The target is a bacterial polymerase nucleotidyl transferase domain-containing protein.

Target sequence: MRRSKLQESILSMVEMKRIEALGRQIADRFRPERIILFGSYANGQPTEDSDVDLLVILPFEGYPFRVASAILSATNPDFAVDVLARTPEQIEQRLALGNDFIQEILEQGKVLHEATNAGMGK

Starting nanobody, numbered sequentially along the chain: QVQLQESGGGLVQAGGSLRLSCAASGSLSRFPSMGWYRQAPGKEREQVAGILGNVPLNYADSVKGRFTISRDNDTVYLQMNSLKPEDTAVYYCAAYGLDRRRPGTSEVYWGQGTQVTVSS

Backbone model:
């Protein structure tokens, strides 16, 4: 016996408002240059097995996978998320080498956050 | 220009402890990514530990279990326990930010350093 098709549909995919809320959490805590949603949730047809894919561009030192892990640990989302953490320099390097994957994310992804460079007058 | 100031260095006997502090002349909250580095005479500078927001990361293998990085809103700390003569170095605080004049690039801000000397 199934409860309702609406309940099953809700449990099978992540609502965009939750993805956007995660984006705001990351932006507030880590002040990235940009957060870009890519993959099936941005431009495809997500399934119940699809992860939410985020590119987070921010300054850091060290291995990107540790930075991605720290972001997820700090925000603790209750849905499956893959974070790709890159510095601005790593993005520029990949574009200079002709990396189609990074170019596609930047051109076709959904921008969830973009920093403004309004200084305090200094 | 952000100015970082380290404090808490000094001379200590092996087995002792020190707590380093790093404060900024502006808003430290604009630098979620920060770290501690050290440089011994004749050696290259190495990362001791990093912190992203309040999440520690990137501890050097030689300090794991002995050093702890942490921060509050205005100060980043390095608690150093069970100090060894090999820990003798100048310790630097670093902050990583976006370069507002050159989009697509980062800036690193360094403190002037604080000397830690561990005697046997």
């Amino acid at each position: 016996m199934r409860r309702s098709k609406l309940q099953e549909s809700i449990l099978s995919m992540v609502e965009m408002k939750r993805i956007e809320a995660l984006g705001r959490q990351i932006a507030d805590r880590f002040r990235p240059e940009r957060i870009i949603l890519f993959g099936s949730y941005a431009n495809g047809q997500p399934t119940e097995d699809s992860d939410v894919d985020l590119l987070v561009i921010l300054p850091f030192e060290g291995y990107p996978f540790r930075v991605a892990s720290a972001i997820l640990s700090a925000t603790n989302p209750d849905f499956a998320v893959d974070v790709l953490a890159r510095t601005p320099e790593q993005i520029e390097q990949r574009l200079a080498l002709g990396n189609d994957f990074i170019q596609e994310i930047l051109e076709q992804g959904k921008v969830l956050h973009e920093a403004t460079n309004a200084g305090m007058g200094k | 220009q952000v100015q970082l100031q380290e404090s808490g260095g000094g001379l200590v006997q092996a087995g002792g402890s020190l707590r380093l502090s790093c404060a900024a002349s502006g808003s430290l909250s604009r630098f979620p990514s920060m770290g501690w580095y050290r440089q011994a005479p004749g050696k290259e500078r190495e990362q001791v530990a990093g912190i992203l927001g309040n999440v520690p990361l990137n501890y050097a293998d030689s300090v794991k279990g002995r050093f702890t990085i942490s921060r509050d809103n205005d100060t980043v700390y390095l608690q150093m326990n069970s100090l060894k003569p090999e820990d003798t170095a100048v310790y630097y605080c670093a902050a990583y930010g976006l370069d507002r004049r050159r989009p697509g690039t980062s800036e690193v801000y360094w403190g002037q350093g604080t000397q830690v000397t561990v005697s046997s």

All structures and binding outcomes here are computed predictions, not measurements.

## Trial 1: N58D

With N58D in the binder's CDR2, predicted affinity falls sharply. N58 hydrogen-bonds to the backbone of target E61, whereas the variant cannot be placed reliably on the target. Aspartate keeps the size of asparagine but loses its side-chain donor and brings a negative charge near a glutamate, a likely source of repulsion. The starting nanobody remains the working design.

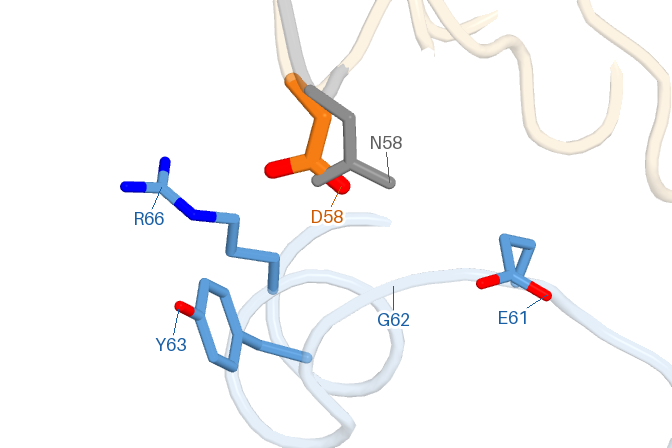
N58D laid onto the earlier pose, with the old side chain gray, the new one orange and target E61, G62, Y63 and R66 blue. In every panel, a dashed line is a polar contact in that particular model; the discussion ignores those that don't recur across predictions.

## Trial 2: S106H

S106H, in CDR3, brings a large decrease in predicted affinity. S106 hydrogen-bonds to target E89 through both its backbone and its hydroxyl. The histidine variant has no dependable binding mode, perhaps because a ring cannot fit where the small serine holds the carboxylate. Serine stays.

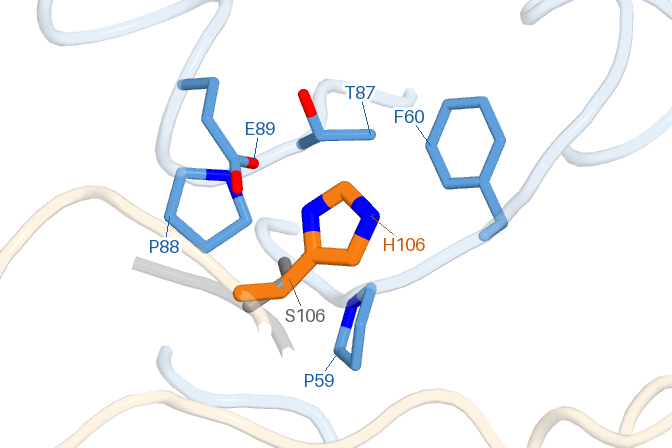
S106H with target P59, F60, P88 and E89.

## Trial 3: L57I

Predicted affinity rises with L57I in CDR2. Leucine only grazes target R66 and V67, while isoleucine packs against both. Branching closer to the backbone seems to suit the surface formed by the valine and the arginine's aliphatic stem.

Elsewhere, binder S33 now rests on target F60, and framework Q47 replaces N58 as the hydrogen-bond partner of the target's E61 backbone. The N58 bond is therefore dispensable, which makes charge the more plausible problem in trial 1. L57I joins the working design.

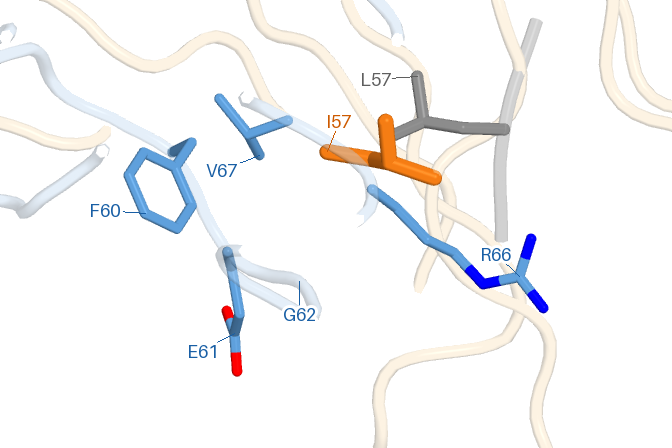
L57I with target G62, R66 and V67.

## Trial 4: L98R

The CDR3 mutation L98R makes predicted affinity fall steeply. L98 lies against target E33 and P59. Arginine could in principle pair with that glutamate, but no credible complex emerges. The site appears to favor leucine's compact nonpolar shape over a long, charged side chain, and L98 is retained.

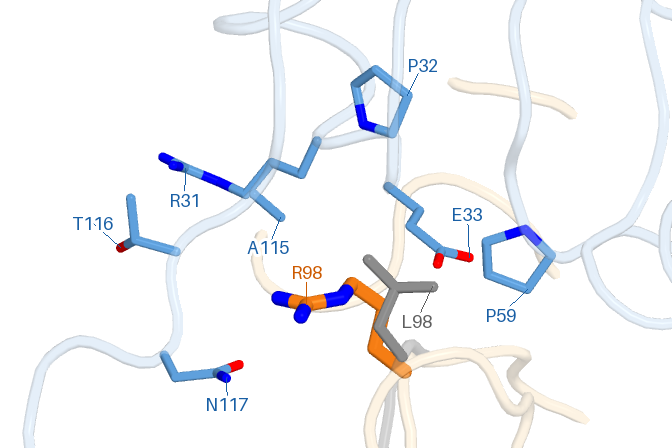
L98R with target R31, E33 and P59.

## Trial 5: Y96N and L98H

Combining Y96N and L98H in CDR3 greatly decreases predicted affinity. In the working design, Y96 covers target P59, F60 and E61, and L98 meets P59 and E33. Both replacements are more polar and probably weaken the packing around the proline. The variant's placement is uncertain, and the two effects cannot be separated. Neither mutation is kept.

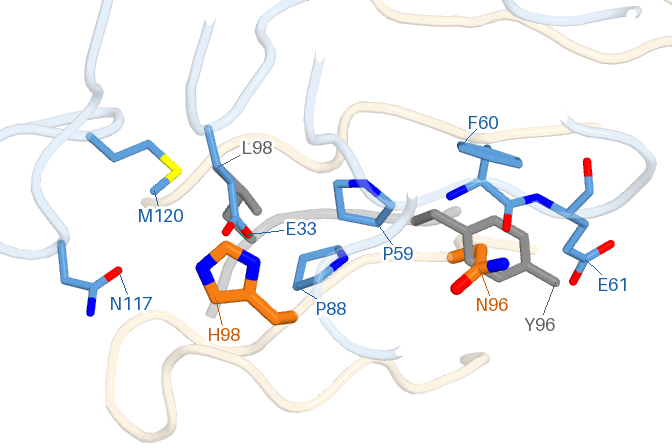
L98H and Y96N with target E33, P59, F60 and E61.

## Trial 6: Y96S, R100T, P103G and G104E

Predicted affinity drops far below that of the working design with Y96S, R100T, P103G and G104E, all in CDR3. Serine is too short to reproduce the packing of Y96 on target P59, F60 and E61. The other original residues make only glancing contacts: R100 with target N117 and M120, P103 with N117, and G104 with E33 and P88.

Lost packing, a looser loop without its proline, or a new acid near E33 could each explain why no convincing pose is found. The set is discarded.

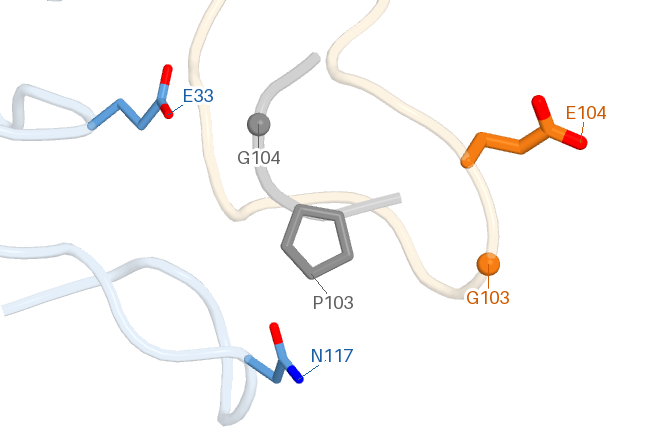
G104E and P103G laid onto the earlier pose, with target E33 and N117.

## Trial 7: I57W and L98Y

I57W in CDR2 and L98Y in CDR3 together produce a steep fall in predicted affinity. I57 sits against target R66 and V67, and L98 against E33 and P59. Large aromatic rings may crowd either site, but the variant does not dock reliably enough to show which. Both aliphatic residues stay.

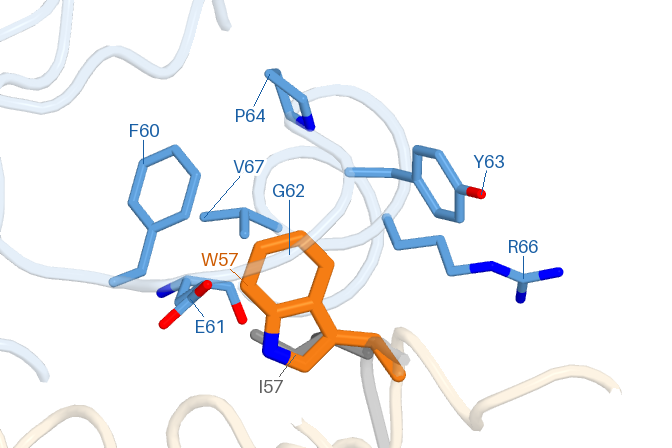
I57W laid onto the earlier pose, with target Y63, R66 and V67.

## Trial 8: R100V and G104K

With R100V and G104K in CDR3, predicted affinity increases. Position 100 remains peripheral: arginine brushes target N117 and M120, and valine only N117. At 104, glycine's faint contact with target E33 and P88 gives way to lysine packing on E33.

A long, positive side chain plausibly suits that glutamate, although it also comes near the like-charged target R34. The gain belongs to the pair, and both mutations are carried forward.

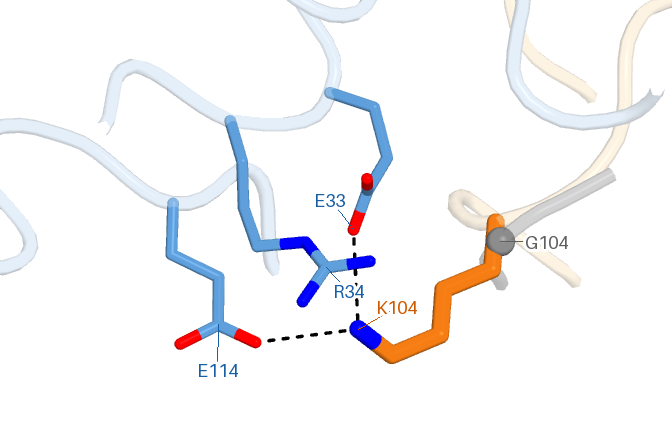
G104K with target E33, R34 and E114.

## Trial 9: G97N and L98A

Predicted affinity decreases sharply when CDR3 takes G97N and L98A. G97 only skims target P59, while L98 packs on P59 and E33. Alanine removes most of that packing surface, and asparagine puts a polar group beside the proline. Either may contribute to the lack of a trustworthy pose, and the working design is unchanged.

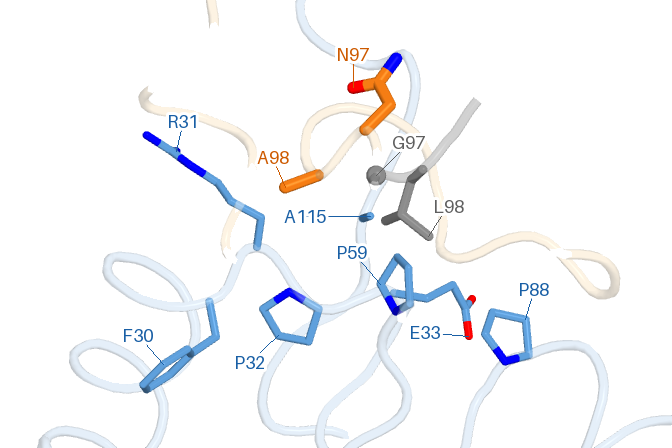
L98A and G97N laid onto the earlier pose, with target P32, E33 and P59.

## Trial 10: K104L

For K104L in CDR3, predicted affinity falls. Lysine packs on target E33, whereas leucine makes only light contact with E33, R34, P88, E89 and E92. Removing the positive charge near R34 evidently does not make up for what is lost. Lysine's reach and charge probably suit this largely acidic patch better, so K104 remains.

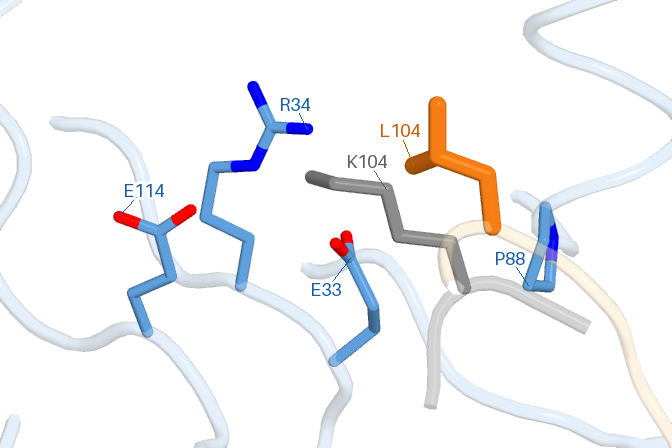
K104L with target E33, R34 and P88.

## Trial 11: P32V, Y96I, G97D and P103R

A large fall in predicted affinity follows P32V in CDR1 with Y96I, G97D and P103R in CDR3. Beforehand, P32 packs on target F30 and R31, and Y96 on P59 and E61. G97 grazes P59, and P103 grazes E33, T116 and N117.

The variant has no well-defined position on the target. Replacing two prolines and a glycine may reshape both loops, and aspartate adds charge beside a nonpolar residue, but no single cause is isolated. None of the mutations is adopted.

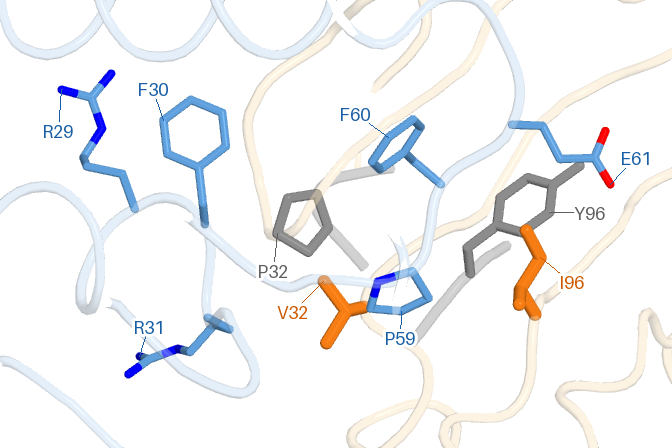
Y96I and P32V with target F30, R31, P59 and E61.

## Trial 12: Y96L

Y96L in CDR3 raises predicted affinity. Tyrosine lies on target P59 and E61, while leucine packs on F60, a natural partner for a nonpolar side chain. Framework Y37 now packs on target E61 and hydrogen-bonds to it, and binder S33 trades its F60 contact for a hydrogen bond to the target's P59 backbone.

The smaller residue may give its neighbors room to settle against this target loop. The earlier losses involving position 96 thus do not mean that it needs a ring. L96 enters the working design.

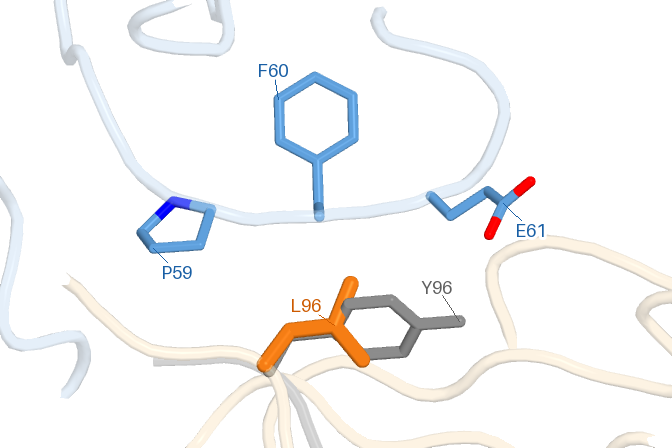
Y96L with target P59, F60 and E61.

## Trial 13: R30F, L96V, L98F and D99E

With R30F in CDR1 and L96V, L98F and D99E in CDR3, predicted affinity decreases greatly. Binder R30 hardly reaches target R31, and D99 has no stable partner. The two leucines contribute more, L96 on target F60 and L98 on E33 and P59. Shortening one and enlarging the other is a plausible, though unproven, reason that no reliable complex is predicted. All four are set aside.

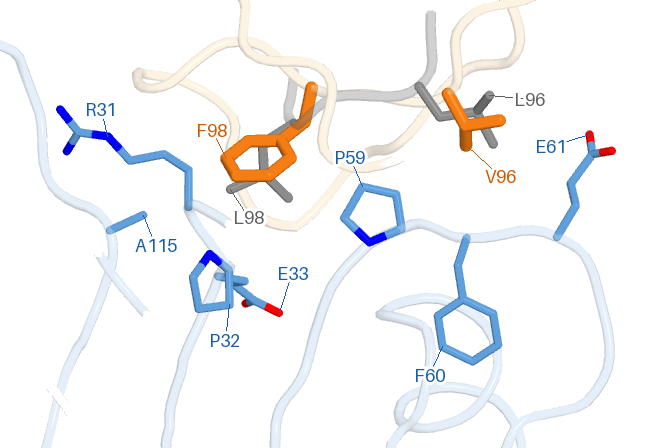
L98F and L96V with target E33, P59 and F60.

## Trial 14: R30Y, G97V, D99S and R101H

Predicted affinity increases with R30Y in CDR1 and G97V, D99S and R101H in CDR3. Where binder R30 only brushes target R31, Y30 packs against it, replacing a like charge with a ring that can lie along an arginine. Binder S29 gains a hydrogen bond to target R31, and binder F31 forms a backbone-to-backbone bond with target R29. Meanwhile, binder P32 leaves target F30 and R31, and binder S33 exchanges its P59 bond for packing on F60.

The CDR3 contacts explain little. Position 97 still just touches target P59, position 99 still has no steady partner, and 101 loses a faint contact with N117. The CDR1 rearrangement is the likeliest source of the gain, but Y30 is not tested alone. All four mutations are kept.

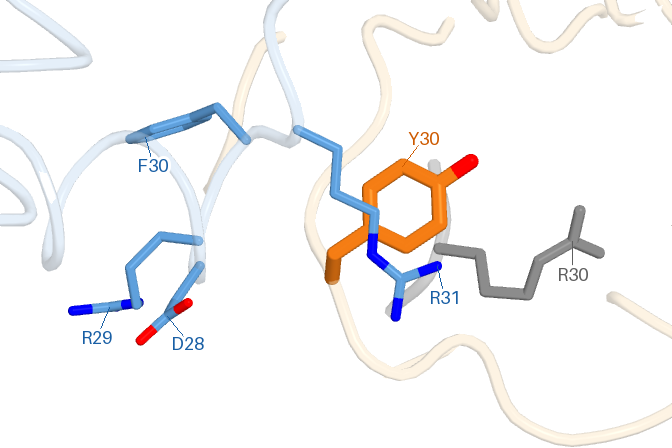
R30Y with target D28, R29, F30 and R31, the old binder laid onto the new pose.

## Trial 15: S29L, Y30R, L98I and S106R

S29L and Y30R in CDR1, with L98I and S106R in CDR3, cause predicted affinity to fall steeply. Binder S29 and Y30 both engage target R31, so these changes remove a bonding hydroxyl and restore a like charge. Isoleucine alters the shape that L98 presents to target E33 and P59. Arginine is far bulkier than S106, which fits against P59 while bonding to E89. The variant's binding mode is unresolved, any of these changes could be responsible, and the working design stands.

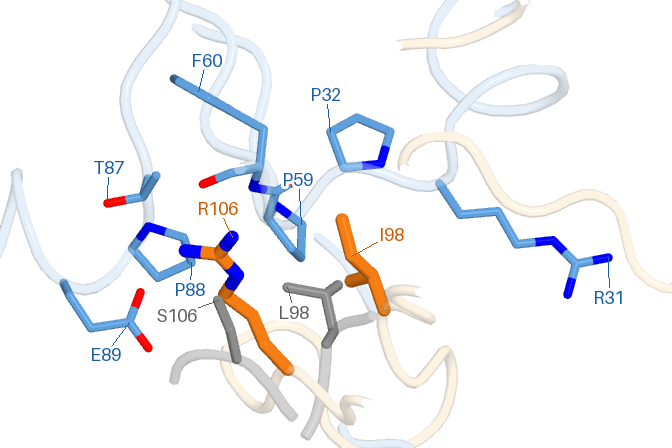
L98I and S106R laid onto the earlier pose, with target P59, P88 and E89.

## What the predictions favor

The best design comes from trial 14 and carries R30Y, L57I, Y96L, G97V, D99S, R100V, R101H and G104K. Its interface is modelled with confidence, and its predicted affinity is far above that of the starting nanobody.

Final sequence: QVQLQESGGGLVQAGGSLRLSCAASGSLSYFPSMGWYRQAPGKEREQVAGILGNVPINYADSVKGRFTISRDNDTVYLQMNSLKPEDTAVYYCAALVLSVHRPKTSEVYWGQGTQVTVSS

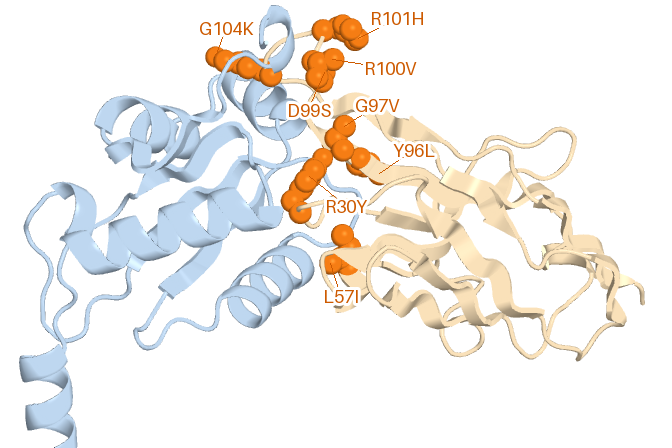
The whole final complex, with the target pale blue, the binder pale orange and side chains that differ from the start as orange spheres.

The predictions favor medium-sized aliphatic side chains at the center of the interface: binder L96 on target F60, L98 on P59 and E33, and I57 on G62, R66 and V67. Binder L52 and V55, never varied, extend this packing across target F30, V67 and A70. Shape matters, since isoleucine outperforms leucine at 57 and leucine outperforms tyrosine at 96.

Around that core, the favored design has a small serine at 106 for target E89, a long lysine at 104 beside E33, and framework Y37 and Q47 hydrogen-bonding to E61. In CDR1, S29, Y30 and F31 engage target R29 to R31, though their individual contributions are untested.

The clearest changes to avoid are aspartate at binder position 58, histidine at 106, arginine at 98 and leucine at 104, each of which lowers predicted affinity on its own. Every variant that replaces L98 fares much worse, although most carry other mutations too. Small polar residues at 96 and tryptophan at 57 are also suspect, but are tested only in combination.